# Minibinder design against the ADP-ribose pyrophosphatase YjhB

The target was YjhB, a NUDIX-family ADP-ribose pyrophosphatase from Micromonosporaceae.

Target sequence: MTQVTGARPYAAAGALFQDDAGRVLLVIPTYKQQHDIPGGMVEPGETPRAACEREIREELSLHRTVGRLLVVDSQVYPTGDDILLFIFDGGELSPDERDSLAPDGVEISGFHFAAPETLDRFVPGDFASRLVNAVAARRSGDTFDLDKGRRTCA

Starting binder: SRKYPLPVRVNGKEYRAVVPATKTTDEGIREAIRKANPDISDEDLEKAFDLVQQMIDFMMKLL

The predicted pose of the binder on its target:
Amino acid sequence: MTQVTGARPYAAAGALFQDDAGRVLLVIPTYKQQHDIPGGMVEPGETPRAACEREIREELSLHRTVGRLLVVDSQVYPTGDDILLFIFDGGELSPDERDSLAPDGVEISGFHFAAPETLDRFVPGDFASRLVNAVAARRSGDTFDLDKGRRTCA
Amino acid sequence: SRKYPLPVRVNGKEYRAVVPATKTTDEGIREAIRKANPDISDEDLEKAFDLVQQMIDFMMKLL
């Protein structure tokens, strides 16, 4: 018997990587049509940052300490359960780093760099909005709290 | 690895399944539910499966 008196959101964490032209790194999953960013669910006992760095190693074969938090997005499952989605600054990928990226071959089949204005062609609407805001946060030095991909008015 | 936590409630009881993103077939979903809930009845398993199946497409767009 477990009583829960406060919100217990799930968490996921991903990283925004950009190339020197400002294009956003997307991963191409083997298991769905839409593209994604490097990342995944936060596991018990893990911080969002640690989860993000773990998934980067797994998906990109890249050891990266991510920078600051760019956005936190509040979303809701169809069951009514909450999830918080964290995006950290992965930084710029050098040409050499881009050329060295290796997909894991199981969950990720490849990579794609997309201009921020084209993101909605590759990811669904709330996700595209989340990524556009992460790019803006990286540029401005801000961190944004989002509600279903949209900025809030504090 | 990428996984989808899929909390569902059946007959007032919460069942938690963690479905690997690469194993979202009908049997993959049932396996995930049984692994996390080894004493689940067949009736509750099927109700949980129906709920989880409905959520999969939503979660793939979210994550």
């Amino acid at each position: 018997m477990t009583q829960v008196t406060g919100a217990r959101p799930y968490a996921a964490a991903g990283a925004l990587f950009q190339d020197d032209a400002g294009r956003v790194l997307l991963v191409i999953p083997t298991y769905k049509q839409q593209h994604d960013i490097p990342g995944g669910m936060v596991e018990p006992g893990e911080t969002p940052r640690a989860a993000c760095e773990r998934e980067i190693r797994e998906e990109l074969s890249l050891h990266r300490t991510v920078g600051r938090l760019l956005v936190v997005d509040s979303q809701v499952y169809p069951t009514g359960d909450d999830i918080l989605l964290f995006i950290f600054d992965g930084g710029e990928l050098s040409p050499d780093e881009r050329d060295s990226l290796a997909p894991d071959g199981v969950e990720i089949s490849g990579f794609h760099f997309a201009a921020p204005e084209t993101l909605d062609r590759f990811v669904p609407g709330d996700f595209a909005s989340r990524l556009v805001n992460a790019v803006a946060a990286r540029r401005s030095g801000d961190t944004f709290d989002l509600d279903k991909g949209r900025r809030t008015c504090a | 690895s990428r996984k989808y936590p899929l909390p569902v409630r059946v007959n007032g009881k919460e069942y938690r399944a963690v479905v690997p993103a690469t194993k979202t077939t009908d049997e993959g979903i049932r396996e995930a539910i049984r692994k996390a809930n080894p004493d689940i009845s067949d009736e509750d398993l099927e109700k949980a499966f129906d709920l989880v199946q409905q959520m999969i497409d939503f979660m793939m767009k979210l994550l």

Every structure and outcome below comes from computational prediction, and none was measured.

## Trial 1

The starting binder, the first working design, received F58W, M60F and L62G in its second helix. F58 had rested against target V76, Y77 and P78, M60 against target K32, and L62 against target Q75 and L85. The replacements made predicted binding weaker. W58 traded target V76 for Q75 and F60 added target Y31, but G62 only grazed the surface. Losing the leucine's packing may have contributed.

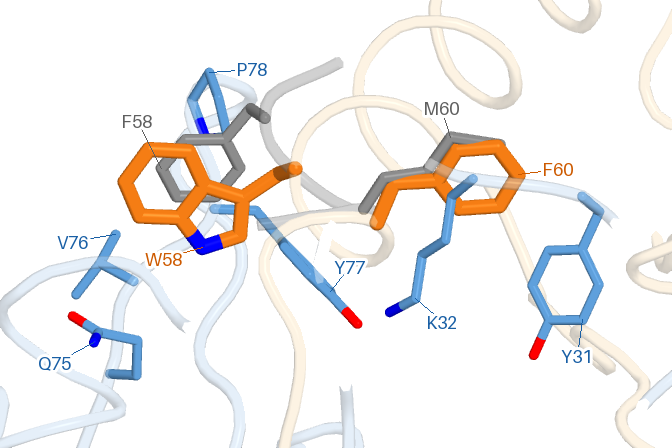
F58W and M60F near target Y31, K32 and Q75 to P78, with old side chains gray, new ones orange and target residues blue. These views use one predicted model apiece and draw its polar contacts as dashes; only those that persist from model to model count as bonds in the text.

## Trial 2

P5L replaced a first-strand proline that touched target M41. Next to the working design, the variant was predicted to bind equally well, and it was not kept. L5 met the same methionine, which apparently accepted either nonpolar neighbor.

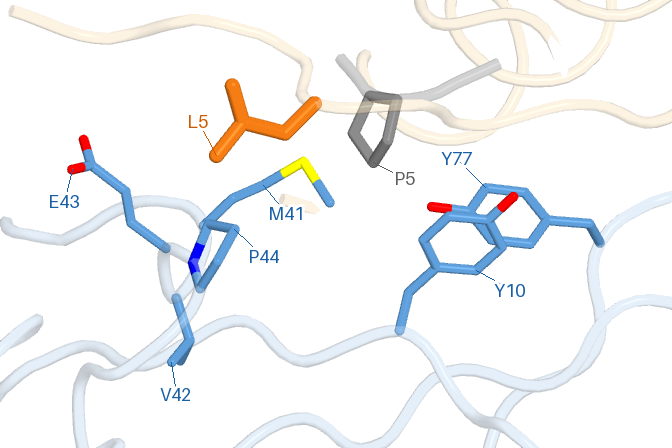
P5L beside target M41, V42 and E43.

## Trial 3

T22M, L62I and L63K came together. Loop residue T22 had touched target E107, and L62 target Q75 and L85. The terminal L63 had lain against target A12 and M41, with a backbone hydrogen bond to target K32. With these replacements, the binder's modelled grip was far worse. No reliable pose emerged, though a charge in the nonpolar site of L63 was a plausible liability.

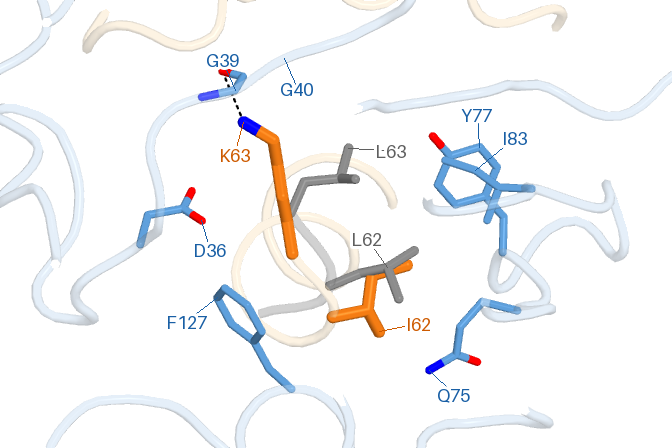
L63K and L62I near target D36, Q75, I83 and F127.

## Trial 4

R9H, A21L and M60K altered a strand arginine paired with target D81, a loop alanine beside target Y31, and the methionine on target K32. Afterward, the binder was predicted to hold on far more loosely than the working design. Its placement was uncertain. Losing the salt bridge or setting a lysine beside target K32 could each have hurt.

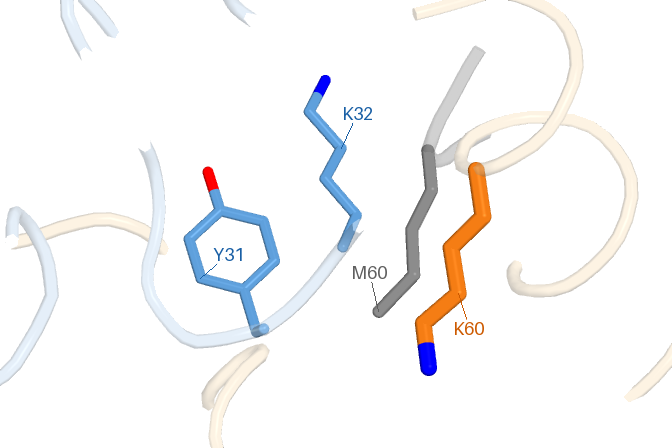
M60K beside target Y31 and K32.

## Trial 5

T22Q, M59K and M60V changed residues that touched target E107, Y77 and K32, respectively. The prediction was a regression from the working design. With no dependable pose, the cause stayed open, although both helix positions had lost a long, flexible, nonpolar side chain.

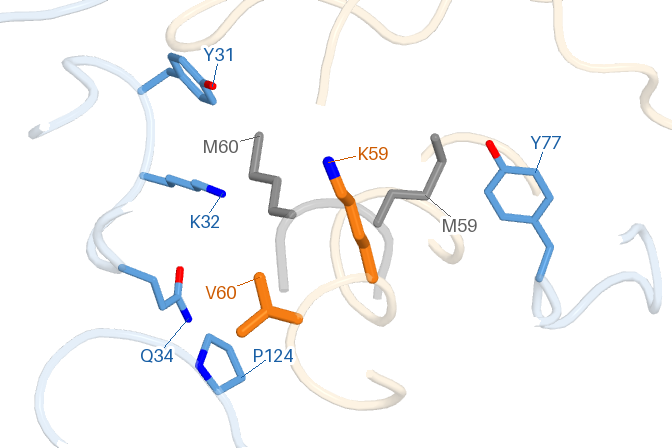
M60V and M59K, laid onto the working design's pose, near target K32, Q34 and Y77.

## Trial 6

S1G, P5Y and K61L were combined. The backbone of S1 had bonded to target E58, while P5 touched target M41 and K61 target P124. Predicted binding stayed about level, and the working design stood. G1 kept the bond, which needed no side chain, L61 stayed on target P124, and Y5 moved to target P44. These positions appeared tolerant.

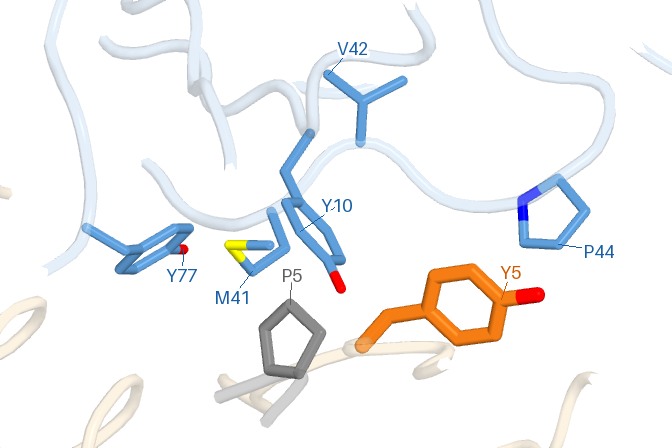
P5Y near target M41, V42 and P44.

## Trial 7

P7E replaced a first-strand proline lying against target Y10. It made predicted binding stronger and entered the working design. E7 formed a backbone hydrogen bond to that tyrosine, while binder R2 gave up its contact with target Y31 and settled against G39. Proline has no backbone NH to donate, so removing it probably mattered more than adding a charge.

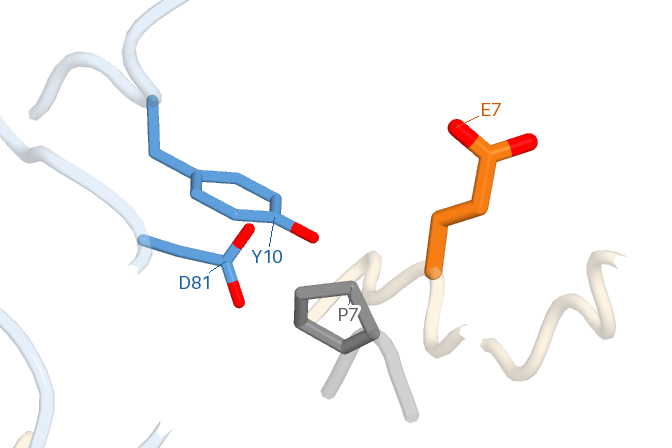
P7E near target Y10 and D81.

## Trial 8

The replacements were S1R, M60T and L63D. S1 had bonded to target E58, M60 had touched target Y31 and K32, and L63 had sat among target A12, M41 and L85. Next to the working design, the variant was predicted to bind far worse. The pose shifted: R1 kept its backbone bond, T60 retained only packing with target K32, and D63 left its pocket. A carboxylate is costly to bury among nonpolar groups, which made L63D a likely contributor.

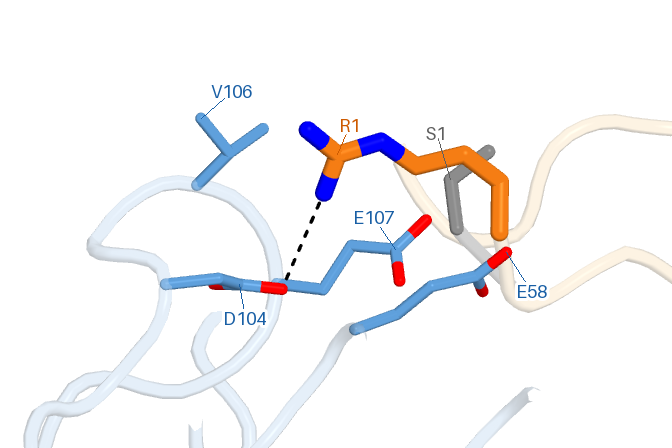
S1R near target E58, V106 and E107.

## Trial 9

R2Q, E7Q and L63F were tried together. R2, in the opening loop, had formed salt bridges with target D36 and E59. E7 had bonded to target Y10, and L63 had filled the pocket by target A12 and L85. The modelled grip was about the same, and nothing was kept. Q2 lost the salt bridges, Q7 preserved the backbone bond, and F63 spread onto target A13, G14, G39 and G40. The added packing may have offset the lost charge pairing.

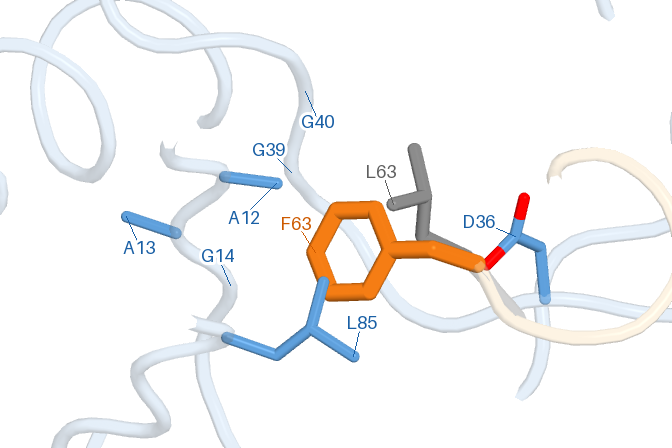
L63F among target A12 to G14, G39, G40 and L85.

## Trial 10

K3A, L6E and E7N all fell in the first strand. K3 had paired with target E43, L6 had brushed target Y10, and E7 had bonded to it. The binder was then expected to hold on far more loosely than the working design. No trustworthy pose showed why, but K3A removed a positive charge and L6E made a nonpolar position acidic.

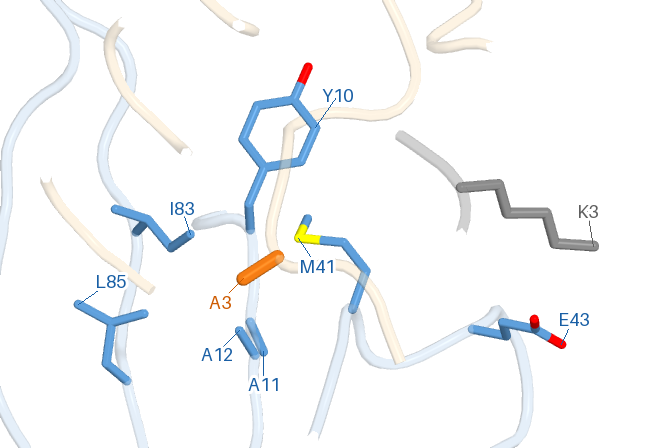
K3A, laid onto the working design's pose, with target Y10, M41 and E43.

## Trial 11

R2N alone replaced the arginine that paired with target D36 and E59 and bonded to the backbone of target I37 and G39. The computed result was a step down from the working design. N2 bonded to the backbone of target M41 but lost those interactions. Short and neutral, it presumably could not serve the acidic site, and unlike Q2 it had no accompanying replacement to compensate.

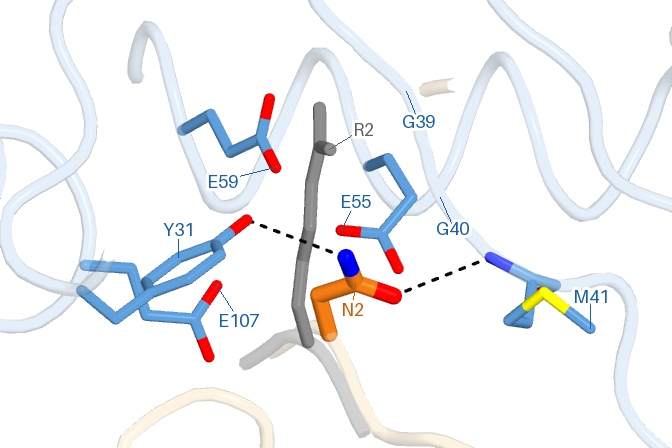
R2N near target G39, M41, E55 and E59.

## Trial 12

M59F, K61L and L63M changed the binder's C-terminal end. M59 had touched target M41 and Y77, K61 target P124, and L63 target A12, M41, L85 and K32. Predicted binding went up, and all three joined the working design. F59 reached target A12 and I83 while keeping M41, L61 added target Q34, and M63 lay against target A12, A13 and L85. Binder Y4 and L6 also closed on target M41. Fuller nonpolar packing probably helped, though no replacement could be credited alone.

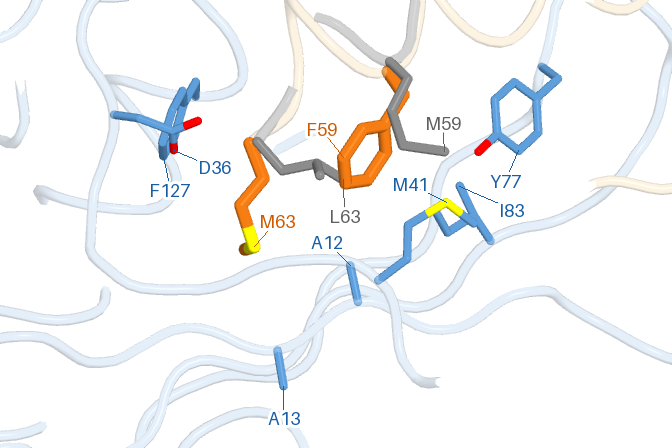
L63M and M59F near target A12, A13, M41 and I83.

## Trial 13

M55Q, M60L and M63L replaced three methionines. M55, in the second helix, had spanned target Y10, Y77, T79 and D81. M60 had touched target Y31 and K32, and M63 target A12, A13 and L85. The replacements made predicted binding far weaker. Q55 lost target Y77 and T79, L60 lost its backbone bond, and L63 slid toward target I83. Since leucine had served at 63 before, the other two changes were likelier causes.

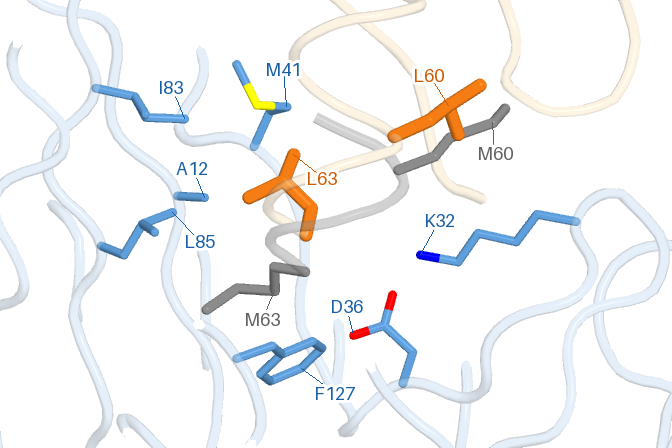
M63L and M60L near target A12, K32, I83 and L85.

## Trial 14

L6M, F59H and L61V came next. L6 had touched target Y10 and M41, F59 target A12, M41 and I83, and L61 target Q34 and P124. Compared with the working design, the variant was predicted to bind worse. H59 hydrogen-bonded to target Y77 but left A12 and I83, while M6 lost target M41 and V61 lost target Q34. The new bond apparently did not repay the lost packing.

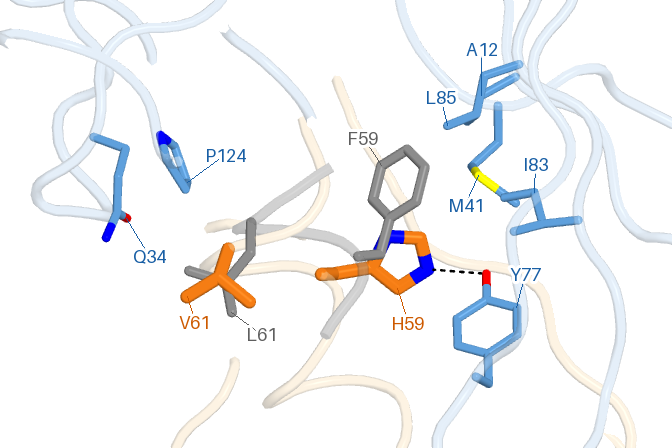
F59H and L61V near target Q34, M41, Y77 and P124.

## Trial 15

E7I, L61F and M63Y replaced the residue bonded to target Y10, the leucine on target Q34 and P124, and the methionine in the target's A12 pocket. With them, the modelled grip was far worse. I7 kept the backbone bond, F61 made only glancing contact, and Y63 exchanged target A13 for G40. Phenylalanine had been tolerated at 63, so the tyrosine hydroxyl or the poorly seated F61 may have been responsible.

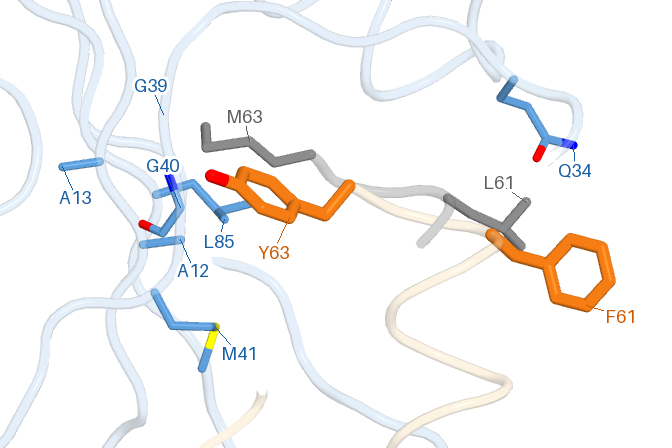
M63Y and L61F near target A12, Q34, G40 and L85.

## Trial 16

P5L, L6H and Q54M were combined. P5 had touched target M41, L6 target Y10 and M41, and Q54, in the second helix, had just reached target P78. Afterward, the binder was predicted to hold on more tightly, and this became the working design. L5 added target E43, and M54 settled on target P78. H6 kept the leucine's partners and also contacted and hydrogen-bonded to target Y77. As P5L alone had been neutral, the gain likely involved the other replacements.

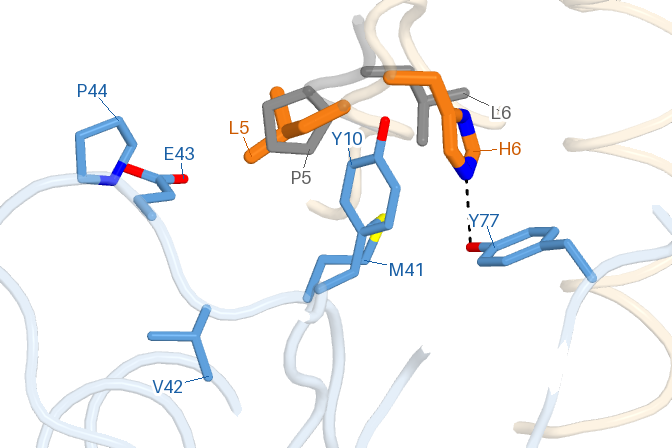
L6H and P5L near target Y10, M41, E43 and Y77.

## Trial 17

M54R replaced the methionine resting on target P78. The prediction showed essentially no change, and the working design kept M54. R54 found no lasting partner, which suggested that this contact was dispensable and pointed to L6H as the likelier source of the preceding gain.

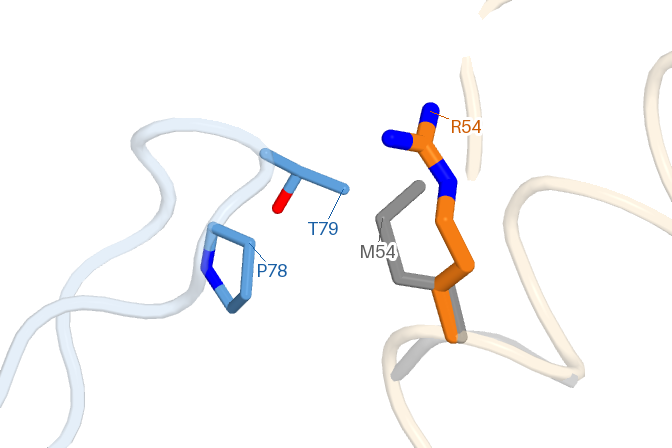
M54R beside target P78 and T79.

## Trial 18

M55F, L61Y and M63Y introduced three aromatic rings. M55 had spanned target Y10, Y77, T79 and D81, L61 had touched target P124, and M63 target A12, A13 and L85. Predicted binding fell far below that of the working design. F55 retained only target Y10, Y61 skimmed the surface, and Y63 left the target alanines for F127. Binder H6 also lost target Y77. The rigid rings probably fitted poorly where flexible chains had adapted.

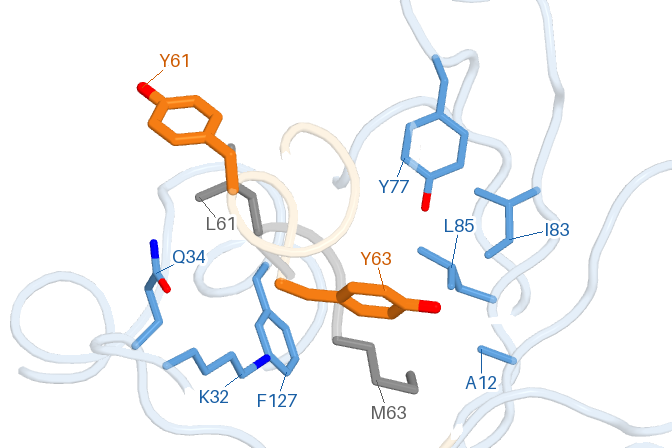
M63Y and L61Y near target K32, Q34, L85 and F127.

## Trial 19

L5P, F59M and M63L restored three starting residues. L5 had touched target M41 and E43, F59 target A12, M41 and I83, and M63 target A12, A13 and L85. The replacements made no appreciable difference to predicted binding and were not kept. M59 lost target A12, but L63 extended to target G14, I37 and F127. Binder K3 lost its salt bridge to target E43. The pocket seemed to accept more than one nonpolar pairing at 59 and 63.

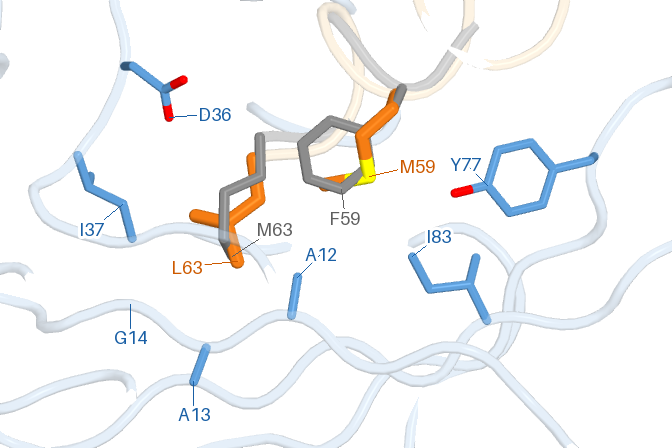
M63L and F59M near target A12 to G14, I37 and I83.

## What this target wants from a binder

The best design came from trial 16 and carried P5L, L6H, P7E, Q54M, M59F, K61L and L63M. It was predicted to bind far better than the start, with a confidently modelled interface.

Final binder: SRKYLHEVRVNGKEYRAVVPATKTTDEGIREAIRKANPDISDEDLEKAFDLVQMMIDFFMLLM

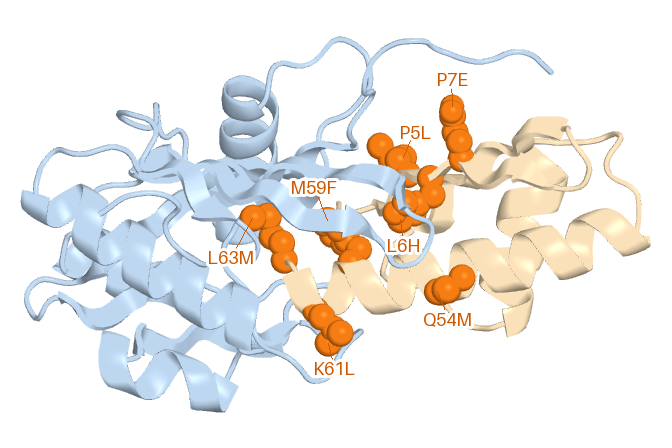
The final complex, with the target pale blue, the binder pale orange and side chains that differ from the start as orange spheres.

At the binder's N-terminal end, the predictions favored arginine at 2, long and positive enough to pair with target D36 and E59. They also favored a non-proline residue at 7, whose backbone could bond to target Y10. Histidine at 6 appeared useful for combining packing with a hydrogen bond to target Y77.

At the C-terminal end, the predictions favored nonpolar side chains: phenylalanine or methionine at 59 against target M41 and I83, and methionine or leucine at 63 against target A12, A13 and L85. Binder M55 and F58 around target Y77, M60 on target K32, and L62 on target L85 looked worth preserving, since every variant that changed them fared worse, though always with other replacements present. Positions 1, 5 and 54 were more forgiving.

The predictions argued against a short, neutral residue at 2, polar or charged residues at 59, a charge or tyrosine at 63, and aromatic rings at 55 and 61. Only the first of these warnings rested on an isolated replacement.